# Designing a minibinder for a zinc/iron-chelating domain-containing protein

The target is a zinc/iron-chelating domain-containing protein from Desulfomicrobiaceae.

Target sequence: MNDPDVCRRCALESPTCCRHAAGEERFCFPLPEAEYQALRAVGVPESAFAEEPNAAAFNTHLARLFPGAPVEAAFPAHGTHRRLATQDGTCTLLTPQGCTLPRAVRPLFCRIYPLWSIHGRLTAFENPTCVAVREAPTPMALCRLLGTDAQRVRAHVHTLRAMLFAEE

Starting binder sequence: MSLVEKAGIMPGLNPDSSKASNRIYEFLKEHEDELSPEEKERIEALLDIIYDEGATDEEYLRAREELIEYVERLIRER

Predicted structure:
């Protein structure tokens, strides 16, 4: 299973896509039910997941990532969503050798981070602590560094939208 | 696509840690109607470069830096 070399180096340095400040878990990307079930099927223990309240900040941010999606219906204010579990802000699946998940079964968000797509346009999350962002500070440079392309990123974002909001 | 929608394409993973893009987005959401046509055209032109897959890395970085500096100046003048 091949990870880009930059992901291995991230595991050695500190804050990455798999690390947040403790107490900022409301900003972790929601894990689609289909991906949760796939991870459970390959033996990922229940302790690798957490339930998170649908805070207003979470819903507002998610609406920016998926313009026009029915966020309030999918993530009602009094409900919860699933996320990957963290310890002191760090994903419990992260080790000094990188993510313990093979890339092929890794959640799509984790596979494309820090790349994103909105209205068909390639973009990237603003995260100056991400090793990939420091080495490839543009979306097209990130594609080259991570061995992907704009069409693949758009396809993955489309799939994430479908999984989260049951759209087809 | 509106100027606010274009600015929203620069999402931060964490709104508190992605302050520049969030300040631009929130500024436009609240103040777009107060901007002159000239100001709107400048912001839109910079955003168009930022989202142009044909732009060079240098063009992208310059446009992003200019957008941040320009919007910060507009915020100070309000």
């Amino acid at each position: 299973m091949n990870d880009p070399d930059v992901c291995r180096r991230c595991a050695l340095e500190s804050p990455t896509c798999c690390r947040h400040a403790a107490g900022e878990e409301r900003f972790c990307f929601p894990l689609p039910e289909a991906e949760y079930q796939a991870l459970r099927a390959v033996g990922v223990p229940e302790s690798a997941f957490a339930e998170e309240p649908n805070a207003a900040a979470f819903n507002t941010h998610l609406a920016r990532l998926f313009p026009g999606a029915p966020v309030e219906a999918a993530f009602p204010a009094h409900g919860t969503h699933r996320r990957l579990a963290t310890q002191d802000g760090t994903c419990t699946l992260l080790t000094p050798q990188g993510c313990t998940l093979p890339r092929a079964v890794r959640p799509l968000f984790c596979r494309i981070y820090p790349l994103w797509s909105i209205h068909g346009r390639l973009t990237a999350f603003e995260n100056p602590t991400c090793v990939a962002v420091r080495e490839a500070p543009t979306p097209m440079a990130l594609c080259r560094l991570l061995g992907t392309d704009a069409q693949r990123v758009r396809a993955h974002v489309h799939t994430l939208r479908a999984m989260l909001f049951a759209e087809e | 696509m509106s100027l606010v929608e274009k600015a929203g394409i620069m999402p931060g993973l964490n709104p508190d840690s992605s302050k520049a893009s969030n300040r631009i987005y929130e500024f436009l959401k609240e103040h777009e109607d107060e901007l002159s046509p000239e100001e709107k055209e400048r912001i839109e032109a910079l955003l168009d470069i930022i989202y142009d897959e044909g732009a060079t890395d240098e063009e992208y970085l310059r446009a992003r830096e200019e957008l941040i500096e320009y919007v910060e100046r507009l915020i100070r003048e309000r």

All structures and binding effects described here are computed predictions, not measurements.

## Helix 4 and the binder's loops

Does E53A together with R64Q give the binder better predicted affinity than the starting design, its parent sequence?

Result: No, poorer predicted affinity. Binder E53 lies against target M140 and forms a salt bridge with target R154, whereas alanine only grazes M140. Binder R64 pairs with target E126, and glutamine keeps no lasting contact. Losing these charge pairs probably explains the drop, though their shares cannot be separated. The parent sequence stays, as it does whenever a variant fails to improve on it.

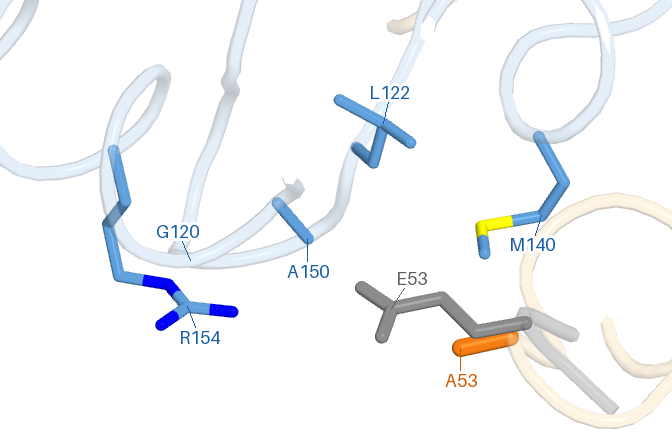
E53A beside target M140 and R154, with the old side chain in gray, the new one in orange and target residues in blue. In every panel, a dashed line is a polar contact in that particular model; only those that persist from model to model count as bonds in the text.

Should N14D be a priority when choosing which binders to make?

Result: No particular reason; predicted binding is about unchanged. In the loop after helix 1, binder N14 rests against target F27. Aspartate gives up that contact, and binder I9 loses its packing against target I118 and T123. The contacts do not explain why these losses cost so little.

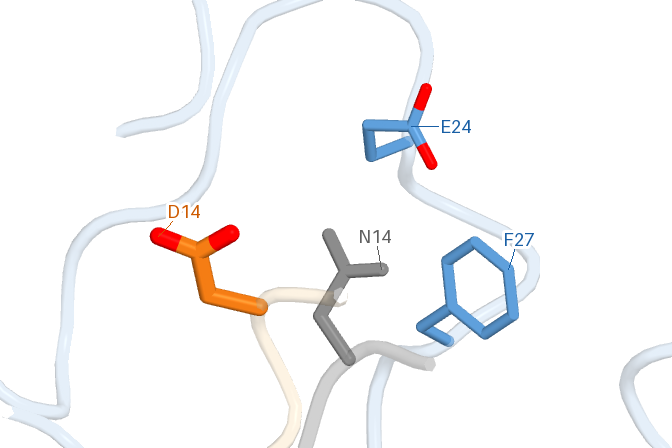
N14D with target E24 and F27.

Is N14L bad news for predicted binding?

Result: No, neither good nor bad. Leucine leaves target F27 for the hydrophobic target residues L65 and F125, while binder I9 stops leaning on target T123. The new nonpolar contacts may simply offset the old ones. N14 stays.

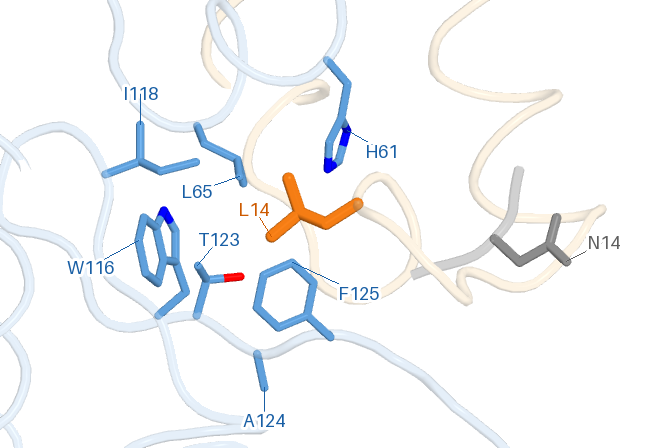
N14L near target L65, W116 and F125, with the old binder laid onto the new pose.

Is the D57I variant predicted to be a stronger binder?

Result: No, it is a weaker binder in the prediction. On helix 4, binder D57 hydrogen-bonds to target T138 and forms a salt bridge with target R144. Isoleucine still touches T138 but can make neither polar interaction, which is the likely cost. Contacts also change elsewhere, and a new salt bridge from binder D48 to target R121 does not rescue the variant.

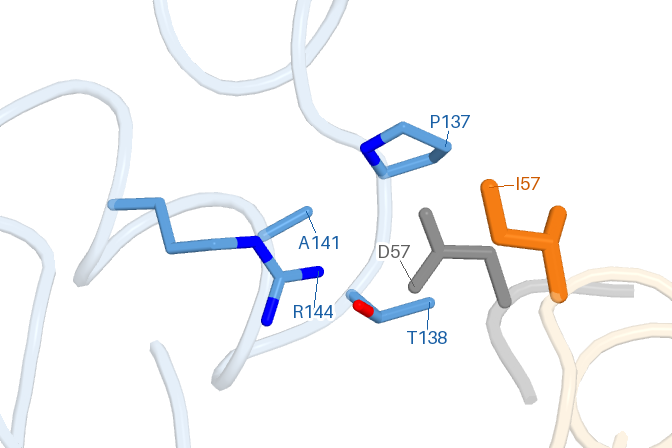
D57I with target P137, T138, A141 and R144.

Is L13R expected to strengthen binding?

Result: No, it is probably neutral. Binder loop residue L13 sits among the target aromatics F109, Y113 and F125, while arginine only brushes target F125 and E126. Giving up such hydrophobic packing usually carries a penalty, so the contacts leave this tolerance unexplained. L13 stays.

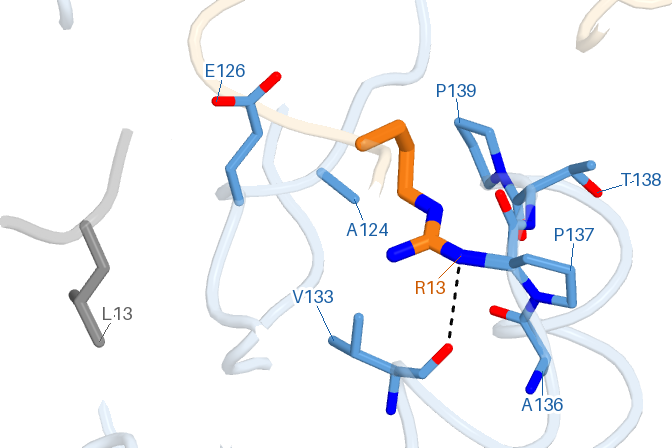
L13R near target A124, E126 and V133, with the old binder laid onto the new pose.

Do S18N and E53W together give better predicted affinity than the parent sequence has?

Result: No, poorer predicted affinity. In the parent sequence, binder S18 touches target E126, and binder E53 pairs with target R154. The variant cannot be placed reliably on the target, so its contacts are unknown. A bulky, neutral tryptophan cannot replace a salt bridge, but S18N may also contribute.

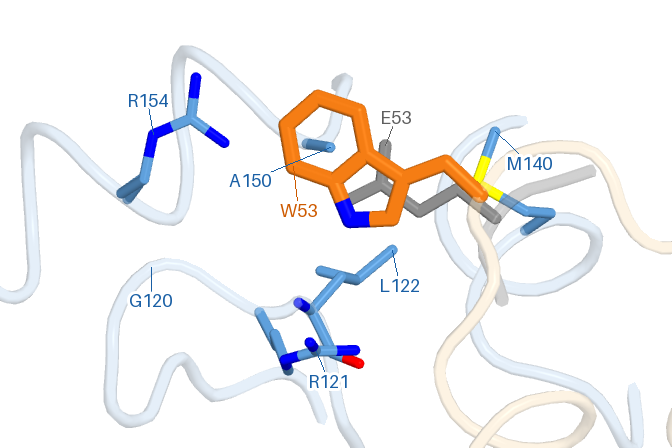
E53W with target L122, M140 and R154.

## Around helix 1 and the loop that follows it

Should P11S be prioritized among the binders to make?

Result: Yes, prioritize it; predicted binding rises. At the end of helix 1, binder P11 nestles against target L65, I118 and F125. Serine instead hydrogen-bonds to target R64 through both its backbone and its side chain. The pose shifts: binder I9 reaches target H119 but loses its backbone hydrogen bond to target T123, and binder L13 trades target F109 for W116 and T123. The gain may come from the new hydrogen bonds, from freeing the backbone of the proline ring, or from both. P11S joins the parent sequence.

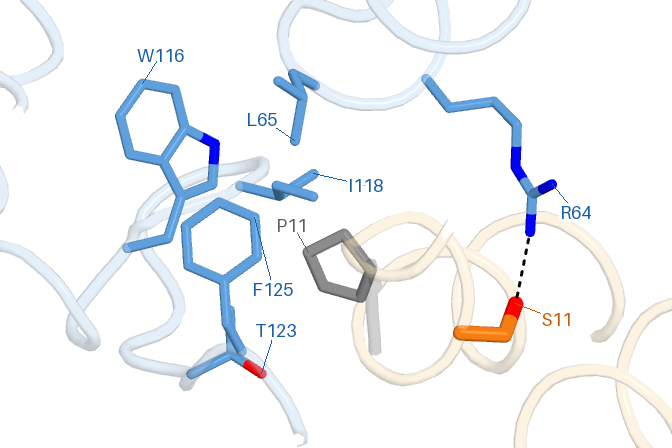
P11S with target R64, L65, I118 and F125.

Would K19S be bad news for the predicted binding of this parent sequence?

Result: No, neither good nor bad. Binder loop residue K19 only skims target E126 and P128, and serine stays just within reach of E126. In this pose there seems to be little to lose or gain, and the substitution is not adopted.

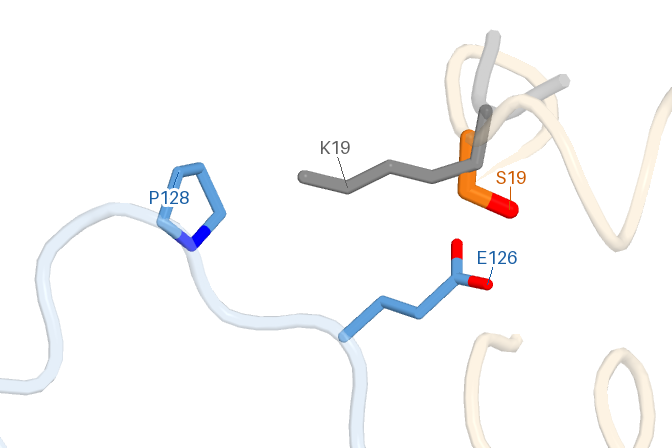
K19S with target E126 and P128.

Is the variant carrying G8L and Y51L modelled as a stronger binder?

Result: Yes, it is modelled as stronger. On helix 1, binder G8 hardly reaches target I118, whereas leucine fits against both I118 and target R64, plausibly covering exposed nonpolar surface. On helix 3, binder position 51 exchanges tyrosine's packing against target R121 for a backbone hydrogen bond to it.

Elsewhere, binder I9 regains its hydrogen bond to target T123, the backbones of binder G12 and target E126 bond to each other, and binder L13 moves from target T123 and A124 to L65. This comparison cannot divide the credit between the substitutions. Both are carried forward.

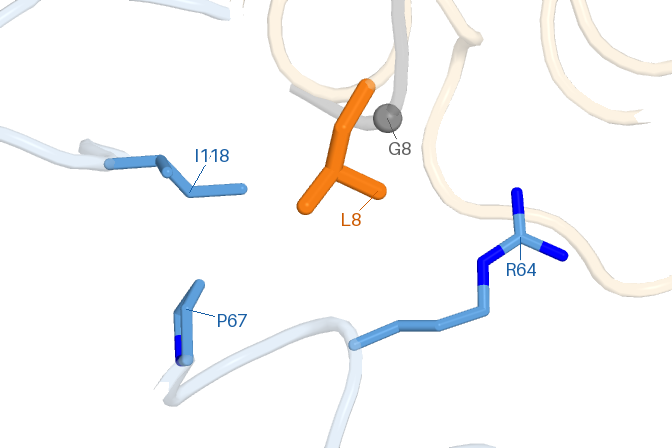
G8L with target R64, P67 and I118.

Is L13Y likely to strengthen predicted binding?

Result: No, it is predicted to weaken it. Binder L13 now sits among target L65, W116 and F125. Tyrosine keeps L65 and F125, touches target H61 and hydrogen-bonds to the backbone of target F27, but it leaves W116. Also lost are the backbone bond from binder G12 to target E126 and the salt bridge from binder E26 to target R64. Since flexible arginine is tolerated in the starting design, the trouble may be fitting a rigid ring into the loop's present arrangement.

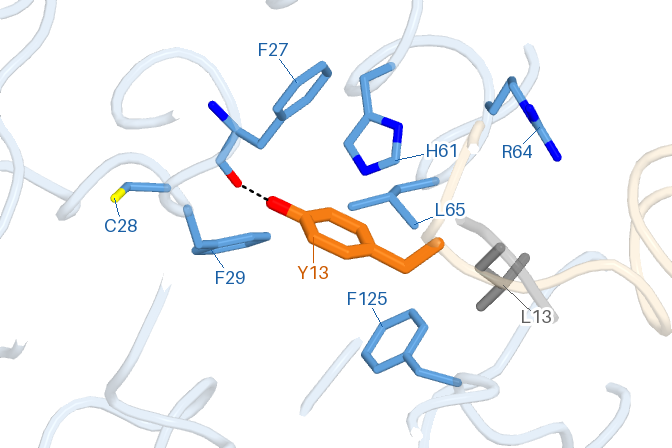
L13Y with target F27, H61, L65 and F125.

Does E5D improve on the predicted affinity of the parent sequence?

Result: No, predicted affinity is about equal. Binder E5, on helix 1, makes glancing contact with target H119, and the shorter aspartate settles against it more fully. The charge is conserved, and the closer contact apparently adds little. E5 stays.

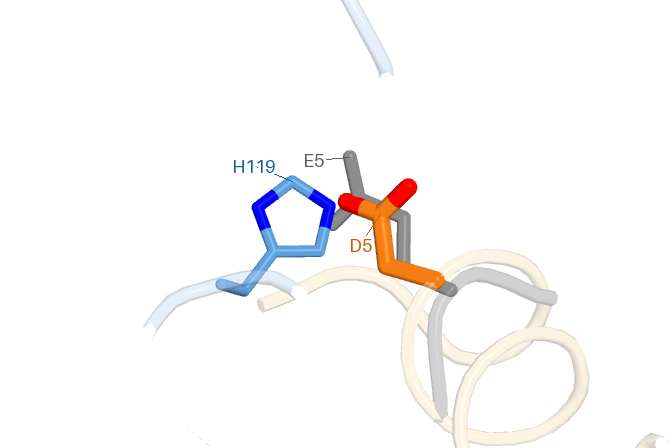
E5D with target H119.

With G8L and Y51L now in place, should K19S be a priority?

Result: Yes, prioritize it; computed binding rises. Binder K19 now lies against target E126 without forming a salt bridge. Serine makes a hydrogen bond to E126, and binder L13 gains contact with target I118. The same substitution is neutral in the earlier parent sequence, which suggests that the intervening changes position the loop so that a short hydroxyl side chain can reach its partner. K19S joins the parent sequence.

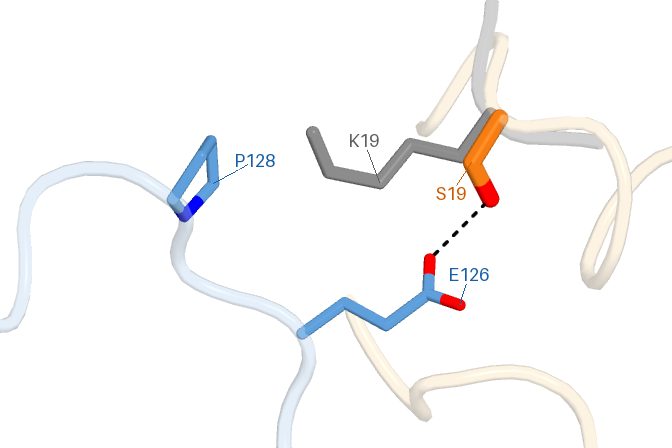
K19S beside target E126 and P128.

## Across the binder's helices and the loop they frame

Is P37D bad news for modelled binding?

Result: No, neither good nor bad. Binder position 37 is on helix 3, away from the target, and neither proline nor aspartate makes a lasting contact there. That distance probably explains the indifference. P37 stays.

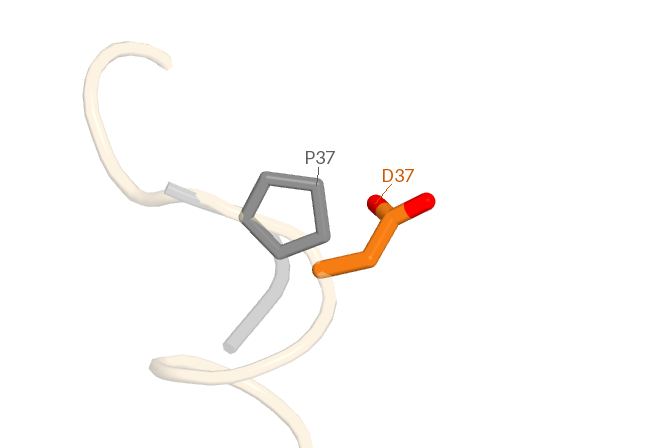
P37D, with no target residue close enough to be drawn.

Is the variant with L13Y and N22E predicted to bind more strongly?

Result: No, it is predicted to be weaker. On helix 2, binder N22 hydrogen-bonds to target R64, and glutamate turns this into a salt bridge. But tyrosine at binder position 13 rests only against target H61, abandoning leucine's site among target L65, W116, I118 and F125. Binder G12 again loses its backbone bond to target E126, and binder L8 leaves target I118. L13Y is the likelier cause, given its earlier result alone; the effect of N22E by itself is unknown.

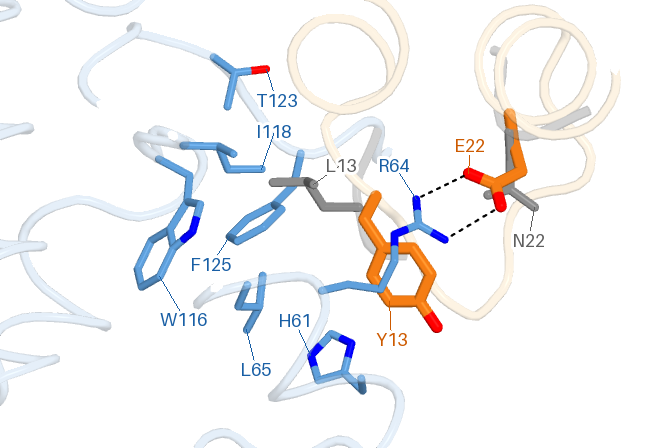
L13Y and N22E with target H61, R64, L65, W116 and F125.

Is the reversion L8G expected to strengthen binding?

Result: No, it is expected to weaken it. Binder L8 lies across target R64 and I118, while glycine scarcely reaches R64. The backbone bond from binder G12 to target E126 disappears, and binder D16 comes near the like-charged target E24. Because Y51L remains, this variant shows that leucine at position 8 contributes in its own right, perhaps by steadying the loop as well as by packing. L8 stays.

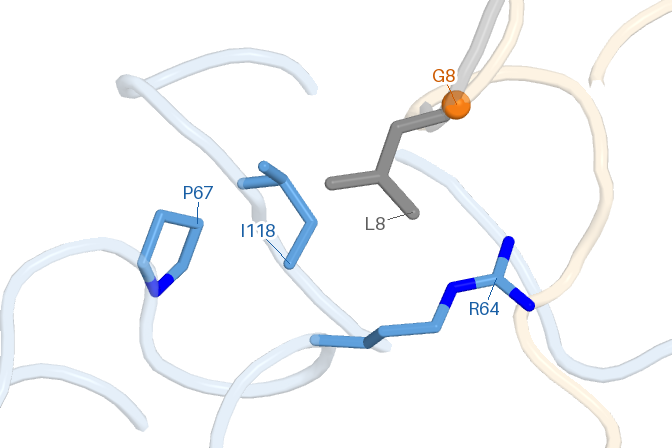
L8G with target R64, P67 and I118.

Do D57L and Y60P together give better predicted affinity than the parent sequence has?

Result: No, far poorer predicted affinity. Like isoleucine before it, leucine at binder position 57 touches target T138 but loses the hydrogen bond to it and the salt bridge with target R144. Proline removes the packing of binder Y60 against target T138 and P139. Lacking a backbone NH, it may also distort helix 4. Both substitutions plausibly contribute, though Y60P is not tested alone.

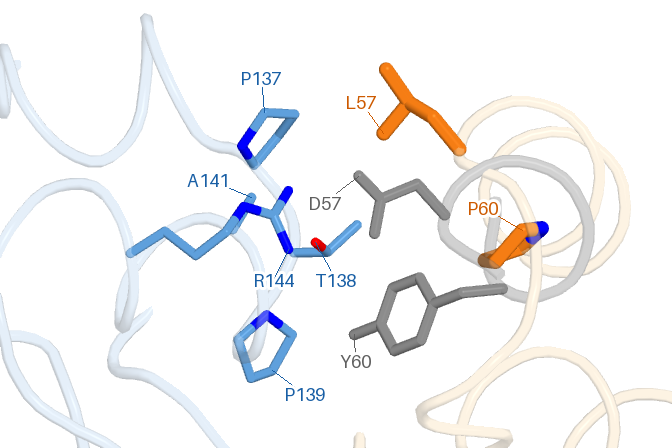
D57L and Y60P with target T138, P139 and R144.

Should a binder carrying E5Y and R64N be prioritized?

Result: No, deprioritize it; predicted binding falls sharply. Where binder E5 only brushes target H119, tyrosine hydrogen-bonds to it and also lies against target P67 and I118. On helix 4, however, asparagine loses the salt bridge from binder R64 to target E126 and finds no stable replacement. Binder L8 also leaves target I118, and binder E53 loses a hydrogen bond to the backbone of target L122. The lost salt bridge is a plausible cause, consistent with the variant containing R64Q, but neither variant isolates it, and the tyrosine could be crowding binder L8.

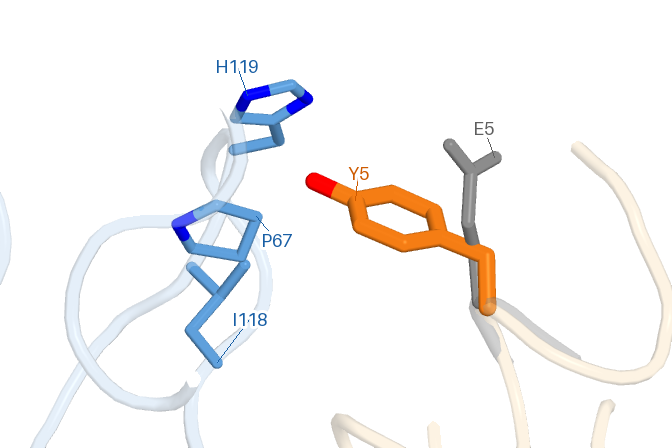
E5Y with target P67, I118 and H119.

## The whole interface

The best design carries G8L, P11S, K19S and Y51L. It is predicted to bind far better than the starting design, and its interface is modelled with confidence.

Final binder sequence: MSLVEKALIMSGLNPDSSSASNRIYEFLKEHEDELSPEEKERIEALLDIILDEGATDEEYLRAREELIEYVERLIRER

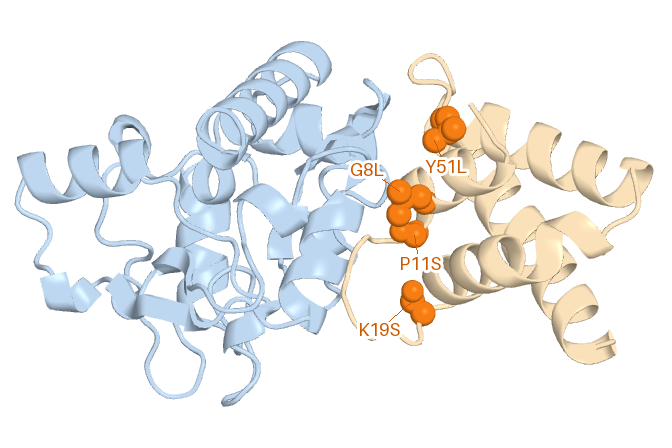
The whole final complex, with the target in pale blue, the binder in pale orange and the side chains that differ from the start as orange spheres.

The predictions favor aliphatic side chains against the target's hydrophobic patch of L65, W116, I118 and F125. Binder L13 occupies it, with L8 and I9 alongside at target I118. Around the patch they favor small hydrogen-bonding residues: binder S11 toward target R64 and, once L8 and L51 are present, binder S19 toward target E126. Binder N22 and E26 also engage target R64, and the backbone bond from binder G12 to target E126 is missing in several variants with weaker predicted binding.

In and near helix 4, the predictions favor keeping complementary charges: binder E53 with target R154, binder D57 with target R144, and binder R64 with target E126. Of these, only D57 is tested alone. Binder Y60 and L61 add packing along target P137 to P139.

The predictions argue against glycine at binder position 8, tyrosine at 13 and hydrophobic replacements for D57. On the evidence of paired substitutions, they also discourage neutralizing binder E53 or R64 and placing proline at 60. The single substitutions tried at binder positions 5, 14 and 37 make little difference, and added contacts alone do not ensure better predicted binding.